# Mutating a nanobody against a response regulatory domain

Our target was a response regulatory domain-containing protein from Sphingomonadales.

Target sequence: MKTILILEDEPFIAMDLQFAFEDSGVQAVVAVSCSEAFTALDRHAVDGAVLDVNLGQGETCEPVAQELRKRDVPFVLHTGDLDRAGEALRDLAAPILAKPMDAEAVVERILGLRRSCEPA

Starting nanobody, numbered sequentially along the chain: QVQLQESGGGLVQPGGSLRLSCAASGFTFSYSGMNWVRQAPEKGLEWVSAIGAIRGTTYYKDSVKGRFTVSRDNAKNTLYLQMNSLKPEDAAQYYCAKISYYYSGAELYRGQGTQVTVSS

A model of the two together, with the target as the first chain:
């Protein structure tokens, strides 16, 4: 069974995503901060992730996104503002949810991502 | 346009039952997971229950497990919440809700709500 990391500090949003993944037969682990996300990465073999860029209090998902890239774990971003808080994240070339979609469509997007023969 | 219209609320004695309905339009209902949330006077929005679109997995807040049952009829684009053994703490405005995800963040859609009042 695949395990997906959800990094999201808004509880309702996190639950909606978690339920969509679980309803599709995928285990989801929720983290509300980068610290919790690193703990989840240590405790689980994470196969993909959905990251909210802004986590409140000036915290962003950047450290987690960089770690996922090092581990060759695919992820998508959902964010309200990439201008300032997301500058370093643009260098990671991660897919962004560019149009409205239901949580189920987010699930399909993540599960459709593959580790290619090898990322460059 | 996403449109959600709740109905079925009313006044009931403790221990009584109500069945809420939510008529949905403006999106493909069968593709979307759906939620029930509620708001008591002077309180924030509280998640109550959810049902998935793929396998129909149901989820409940601990305080309502065993008393509430969420269901859906995709042919009628309708979400239901059967509420049994109602308690005074269940009194609230009840909303059905869905979330969409895109570059500006997550957006919650809900209807006008339907009032549930529990009193002797």

Every structure and every change in binding you will see here was predicted by computation, and none was measured in a laboratory.

## 1. Ile54→Arg

Per the model, Ile54→Arg probably left recognition of the target intact. In the binder's CDR2 loop, the isoleucine had hydrogen-bonded through its backbone to target Asp23. Arginine kept that bond and also leaned against target Ser24, with no evident benefit, so we stayed with the starting design.

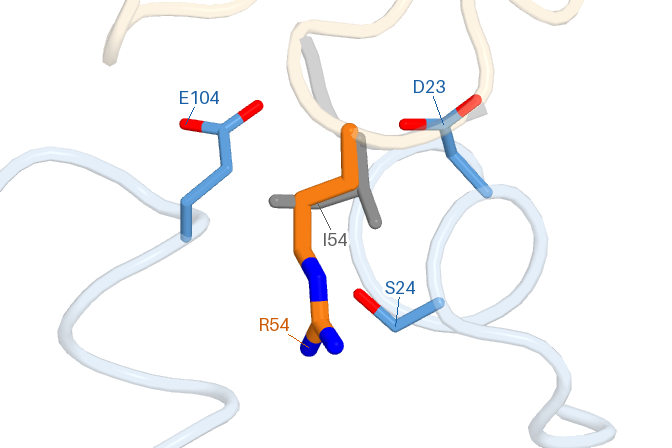
Ile54→Arg with target Asp23, Ser24 and Glu104, showing the old side chain in gray, the new one in orange and target residues in blue. Here and below, any dashes link polar atoms that lie close in one sampled model; the description keeps to bonds found in a majority of the models.

## 2. Tyr59→Trp/Gly105→Ala

It seemed from the prediction that the Tyr59→Trp/Gly105→Ala variant bound about as strongly as the starting design. In CDR2, tryptophan still lay against target Phe19, but traded tyrosine's hydrogen bonds to the target backbone for packing against Asp23 and a bond to Glu22. In CDR3, alanine lost glycine's backbone bond to target Thr79, and nearby loop contacts slipped too. Gains may have offset losses, and neither mutation was kept.

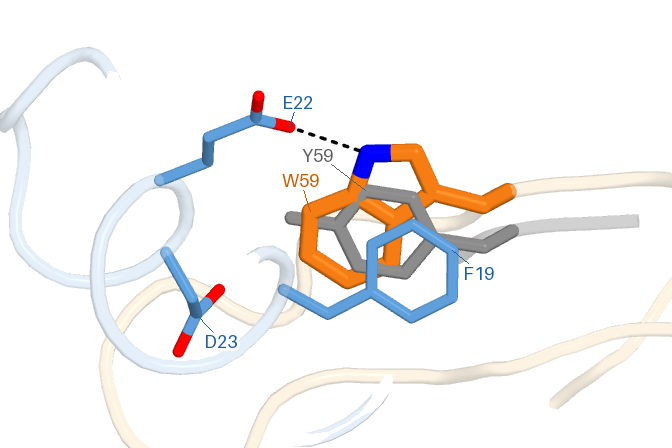
Tyr59→Trp with target Phe19, Glu22 and Asp23.

## 3. Ser104→Asp

Predicted affinity after Ser104→Asp stood level with that of the starting design. This CDR3 serine had made a backbone hydrogen bond with target Thr79, whereas aspartate only grazed Thr79 and Gly80. That bond therefore looked dispensable, though with nothing gained, serine stayed.

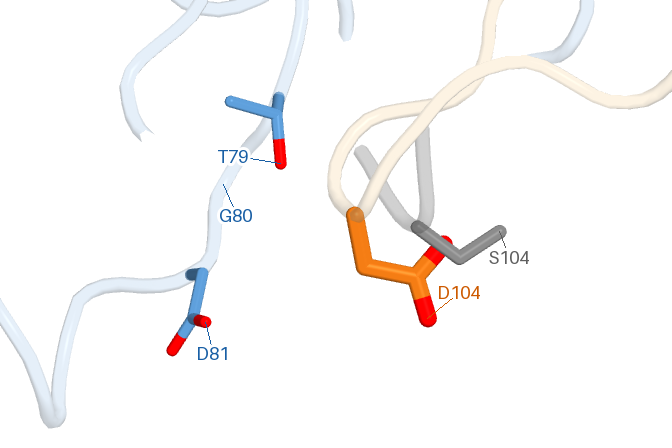
Ser104→Asp with target Thr79, Gly80 and Asp81.

## 4. Ile54→Arg/Arg55→Gly

Ile54→Arg/Arg55→Gly: a worse binder in the prediction, and one we left behind. Both original CDR2 residues had offered backbone hydrogen bonds to target Asp23, and Arg55 had also rested against it. The variant could not be placed reliably, so its contacts were unknown. Recall, though, that Ile54→Arg alone was tolerated. That points to the glycine, alone or in combination, perhaps because it removed packing and loosened the loop.

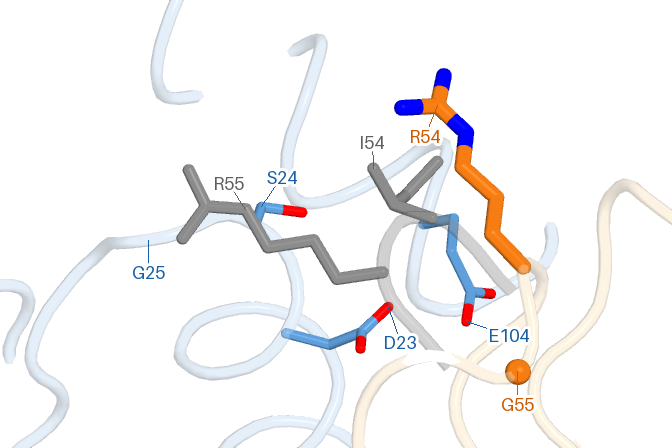
Ile54→Arg/Arg55→Gly laid onto the earlier design's pose, with target Asp23, Ser24, Gly25 and Glu104.

## 5. Gly52→Ile/Gly56→Phe

With Gly52→Ile/Gly56→Phe, the binder was predicted to hold the target less avidly, and the pair was dropped. In CDR2, Gly52 had just brushed target Asp23, while Gly56 had bonded to it through the backbone. No trustworthy arrangement emerged for the variant. Glycine permits turns that other residues strain to make, so the loop may have been distorted, but we cannot say which mutation was responsible.

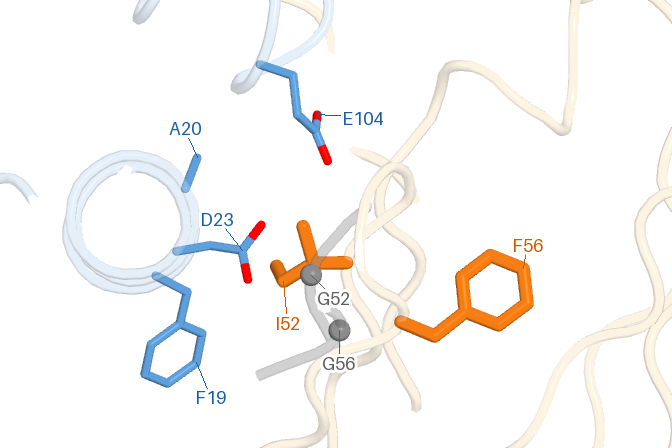
Gly52→Ile/Gly56→Phe with target Phe19, Ala20, Asp23 and Glu104.

## 6. Gly52→Met

Per the model, Gly52→Met probably left recognition unchanged. Where glycine had hardly reached the target, methionine stretched across its helix at Phe19, Ala20 and Asp23. The neighbors in CDR2 adjusted: Ile54 and Arg55 gained contacts, while Ala53 and Tyr59 lost hydrogen bonds. Apparently a long, flexible side chain fitted here, but hydrophobic filling brought no net gain. Methionine was not kept.

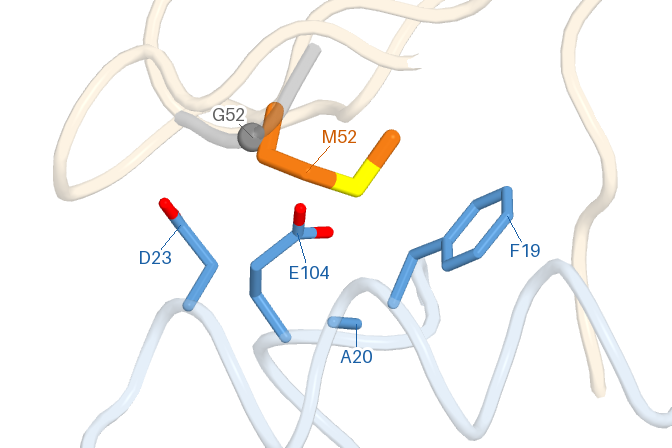
Gly52→Met with target Phe19, Ala20, Asp23 and Glu104.

## 7. Ala53→Ser

The Ala53→Ser variant seemed, as modelled, to bind about as strongly as the starting design. Serine preserved this CDR2 position's backbone bond to target Asp23 and gave up alanine's contact with target Glu104. Another small residue was evidently acceptable, but alanine remained.

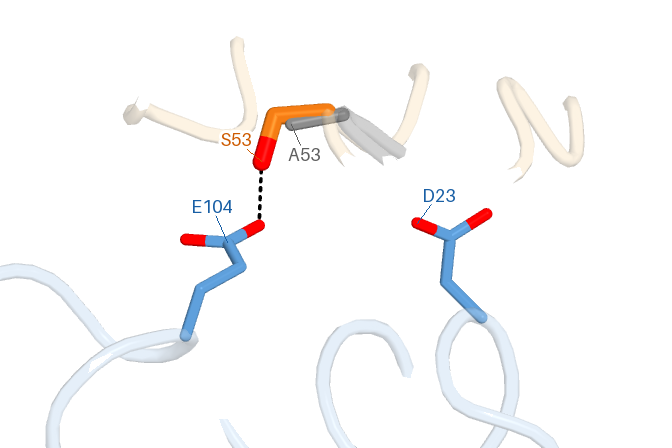
Ala53→Ser with target Asp23 and Glu104.

## 8. Lys98→Tyr

Computed affinity after Lys98→Tyr stood level with that of the starting design. At the base of CDR3, lysine had formed a salt bridge with target Asp102. Tyrosine rested against that aspartate instead, and binder Ser32 picked up a hydrogen bond to it. Either the new contacts compensated or the bridge was worth little. We went on with lysine.

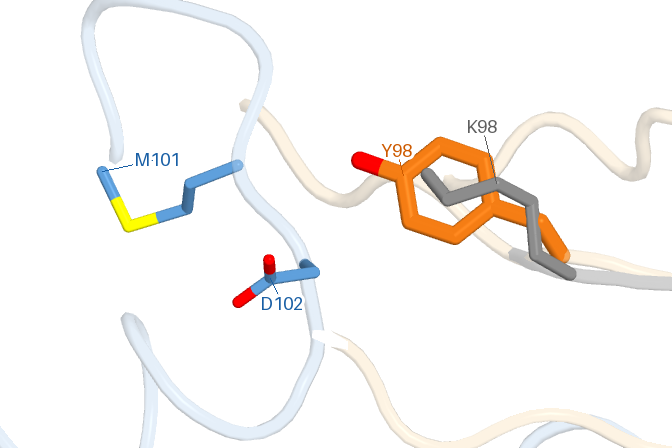
Lys98→Tyr with target Met101 and Asp102.

## 9. Gly33→Tyr

Gly33→Tyr: a far worse binder by prediction, and so discarded. This CDR1 glycine had come close enough to target Glu104 for a backbone hydrogen bond. With tyrosine, the model could not settle on a convincing complex. My inference is that such a close approach left no room for an aromatic ring.

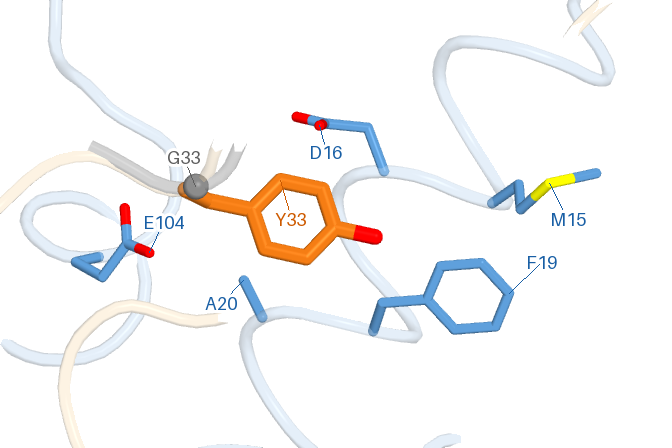
Gly33→Tyr with target Met15, Asp16, Phe19, Ala20 and Glu104.

## 10. Arg55→Tyr

With Arg55→Tyr, the binder was expected to bind less avidly, so arginine stayed in CDR2. Tyrosine retained both the backbone bond and the packing at target Asp23, and even reached target Ser24, so the contacts did not explain the decline. Notice, however, that both this variant and the earlier glycine one removed the positive charge from position 55. That charge may have suited the acidic surface nearby.

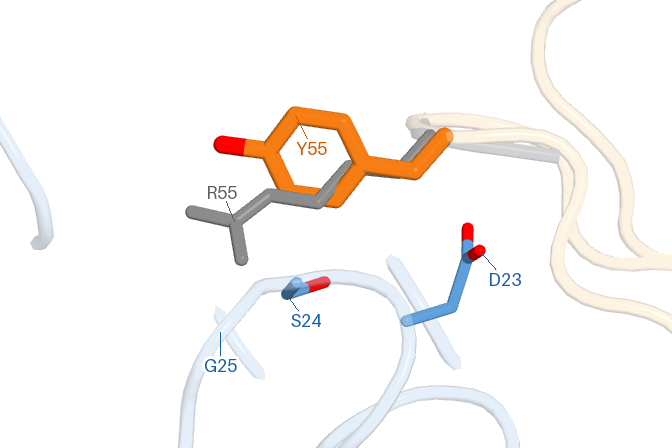
Arg55→Tyr with target Asp23, Ser24 and Gly25.

## 11. Tyr103→Phe

According to the model, Tyr103→Phe probably neither helped nor hurt recognition. The CDR3 tyrosine had paired its backbone with target Leu97 and touched Ala98. Phenylalanine did the same, adding a backbone bond to target Thr79 and hydrophobic contacts with Leu82 and Ile96. Those suited a ring without a hydroxyl, yet brought no clear advantage, and the mutation was set aside.

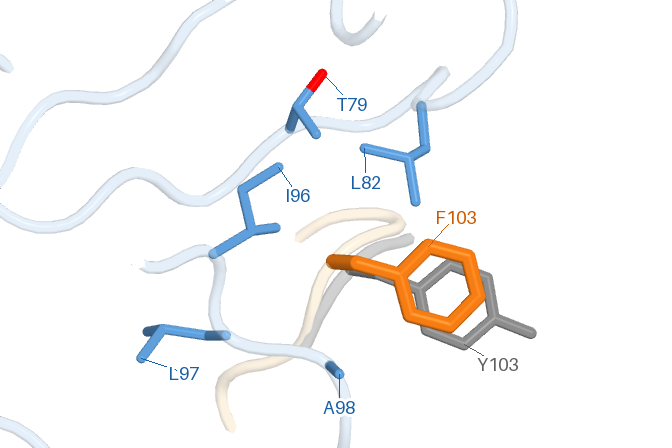
Tyr103→Phe with target Thr79, Leu82, Ile96, Leu97 and Ala98.

## 12. Ser32→Tyr/Ile99→Val

It seemed that the Ser32→Tyr/Ile99→Val variant matched the starting design in predicted strength. In CDR1, tyrosine settled against target Asp102 and Glu104, which serine had only skimmed. In CDR3, the shorter valine still met target Asp16 but no longer reached Phe12 or Ile13. Binder Asn35 and Tyr101 also lost hydrogen bonds. The effects may have cancelled, and neither mutation went forward.

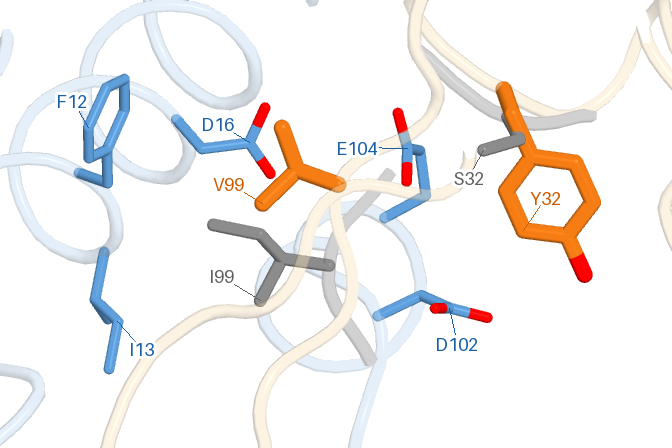
Ser32→Tyr/Ile99→Val with target Phe12, Ile13, Asp16, Asp102 and Glu104.

## 13. Ser100→Asn/Ala106→Pro

Predicted affinity after Ser100→Asn/Ala106→Pro stood above that of the starting design, making this the best design so far. Both mutations lay in CDR3. Asparagine nestled against target Pro100 and Met101, which serine had scarcely contacted, while proline kept alanine's contact with target Ile13. The improvement came even though binder Lys98 lost its salt bridge to target Asp102.

Asparagine may have improved the fit, and proline, by restricting the backbone, may have steadied the loop. Neither was tested alone, so the credit belongs to the pair, and both were carried forward.

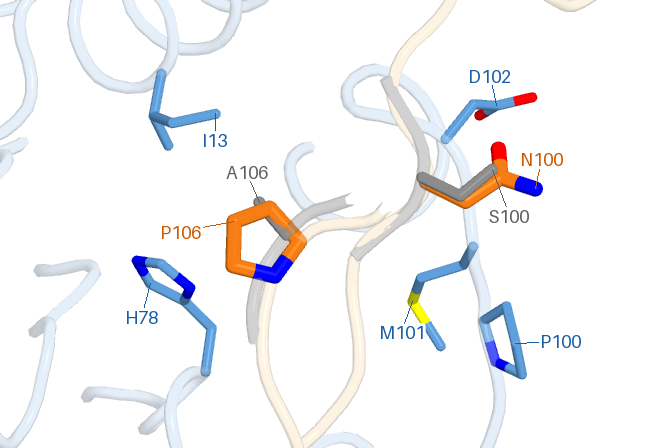
Ser100→Asn/Ala106→Pro with target Ile13, His78, Pro100, Met101 and Asp102.

## 14. Gly52→Arg

Gly52→Arg: a better predicted binder, and now the best design so far. Glycine had offered only a glancing touch on target Asp23. Arginine extended from CDR2 across target Phe19, Ala20 and Asp23, and formed salt bridges with Asp16 and Glu104. Binder Ala53 switched its backbone bond from target Asp23 to Glu104, and binder Tyr59 lost its bond to the backbone of target Phe19.

Now think back to methionine, which covered the same helical patch without benefit. The likely difference was arginine's positive tip, linking acidic residues on separate target helices. The comparison is imperfect, because CDR3 had changed in between.

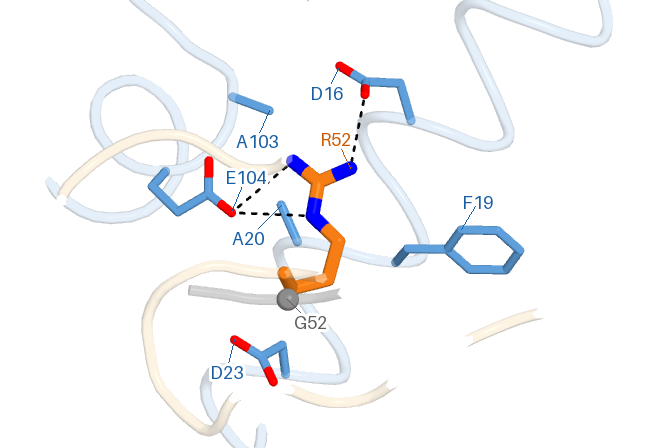
Gly52→Arg with target Asp16, Phe19, Ala20, Asp23, Ala103 and Glu104.

## 15. Tyr31→Asn/Tyr102→Leu

With Tyr31→Asn/Tyr102→Leu, the modelled binder may well have bound just as before. Position 31 in CDR1 stayed at the fringe of target Asp102 and Glu104. In CDR3, leucine held on to target Pro100 but lost tyrosine's hydrogen bond to Ala98 and its packing along Ala98 and Lys99. The ring apparently was not essential, although neither mutation was adopted.

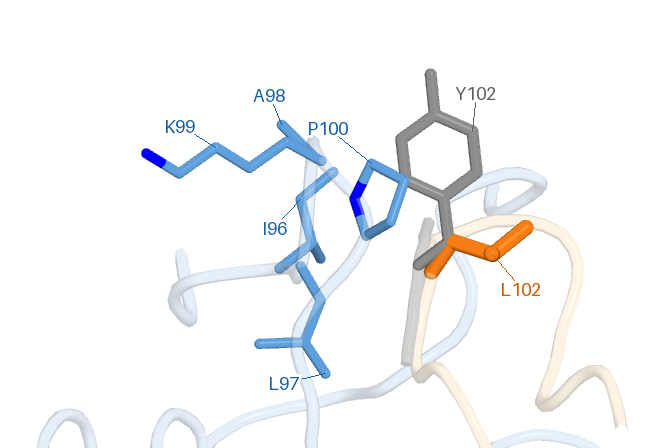
Tyr102→Leu with target Ile96, Leu97, Ala98, Lys99 and Pro100.

## 16. Leu108→Ile

Per the model, Leu108→Ile probably preserved recognition of the target. Near the end of CDR3, both side chains sat against target Phe12, suggesting that this ring accepted either hydrophobic shape. Leucine stayed.

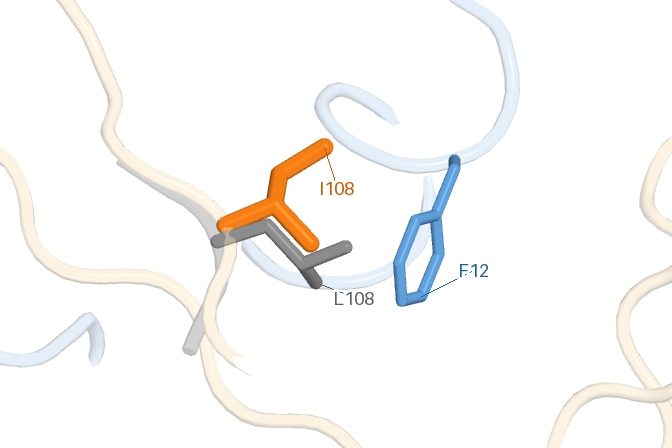
Leu108→Ile with target Phe12.

## 17. Tyr103→Phe

Made on the updated sequence, the Tyr103→Phe variant seemed in the prediction to bind about as strongly as the best design so far. Here the CDR3 tyrosine had paired its backbone with target Gly80, whereas phenylalanine paired with target Leu97 and touched Leu82. This stretch of loop appeared to have several comparable ways to lie, and tyrosine was retained.

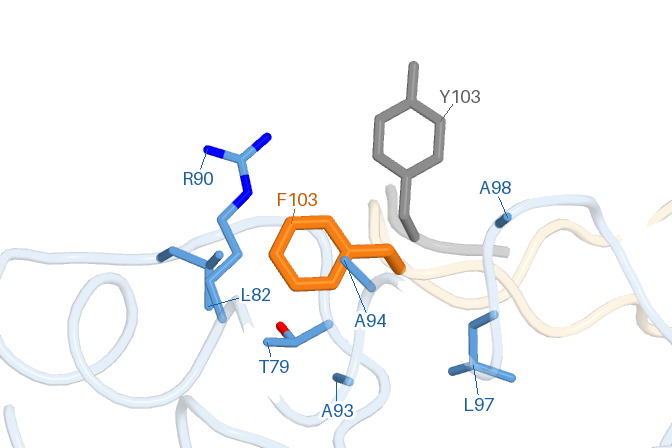
Tyr103→Phe with target Thr79, Leu82, Arg90, Ala93, Ala94, Leu97 and Ala98.

## 18. Ala53→His

Computed affinity after Ala53→His fell below that of the best design so far, so alanine stayed. Histidine still touched target Glu104 but lost alanine's backbone bond to it, and binder Ser32 came away from target Asp102. Since serine had been tolerated earlier, I would suspect size, with the ring nudging CDR2 out of position.

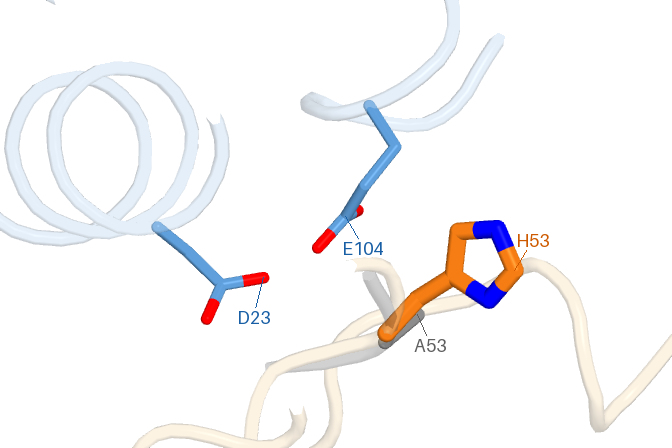
Ala53→His with target Asp23 and Glu104.

## The resulting design and what this target wants

The best design overall carried Gly52→Arg/Ser100→Asn/Ala106→Pro. It was predicted to bind far better than the starting nanobody, with moderate confidence in the modelled interface.

Final sequence: QVQLQESGGGLVQPGGSLRLSCAASGFTFSYSGMNWVRQAPEKGLEWVSAIRAIRGTTYYKDSVKGRFTVSRDNAKNTLYLQMNSLKPEDAAQYYCAKINYYYSGPELYRGQGTQVTVSS

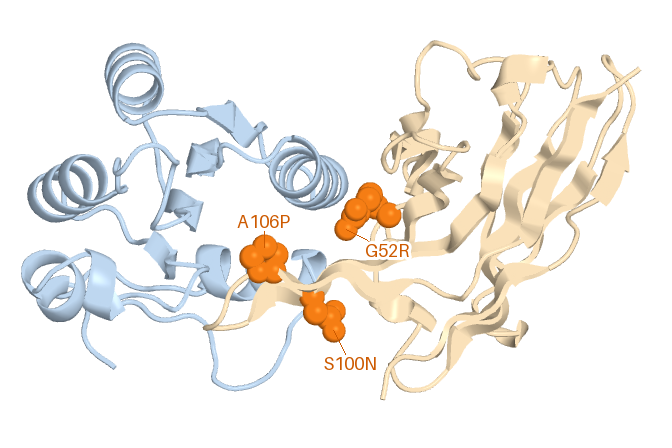
The whole final complex, with the target in pale blue, the binder in pale orange and the side chains that differ from the start as orange spheres.

So what did the predictions favor? First came a long, positive side chain at binder position 52, where arginine bridged target Asp16 and Glu104. Beside it, the backbone of binder residues 54 to 57 cradled target Asp23, and arginine was preferred at 55.

Next came hydrophobic cover for target Phe12, Ile13, Met15 and Phe19, supplied by binder residues including Val37, Trp47, Ala50, Tyr59, Ile99 and Leu108. Binder Tyr101 lay among target Ile13, Leu17 and Val106 and hydrogen-bonded to Asp16. Like several of those residues it was never mutated, so its importance is inferred from contacts. In CDR3, the predictions favored Asn100 and Pro106 together, while positions 102 to 105 tolerated the changes tried.

Finally, the predictions argued against bulk at binder positions 33 and 53, where the backbone approached target Glu104, against giving up binder Arg55, and against the Gly52→Ile/Gly56→Phe pair. Extra contact alone often bought nothing. The favored binder had small residues where the fit was close, hydrophobic ones over the target's nonpolar patch, and positive charge within reach of its acidic side chains.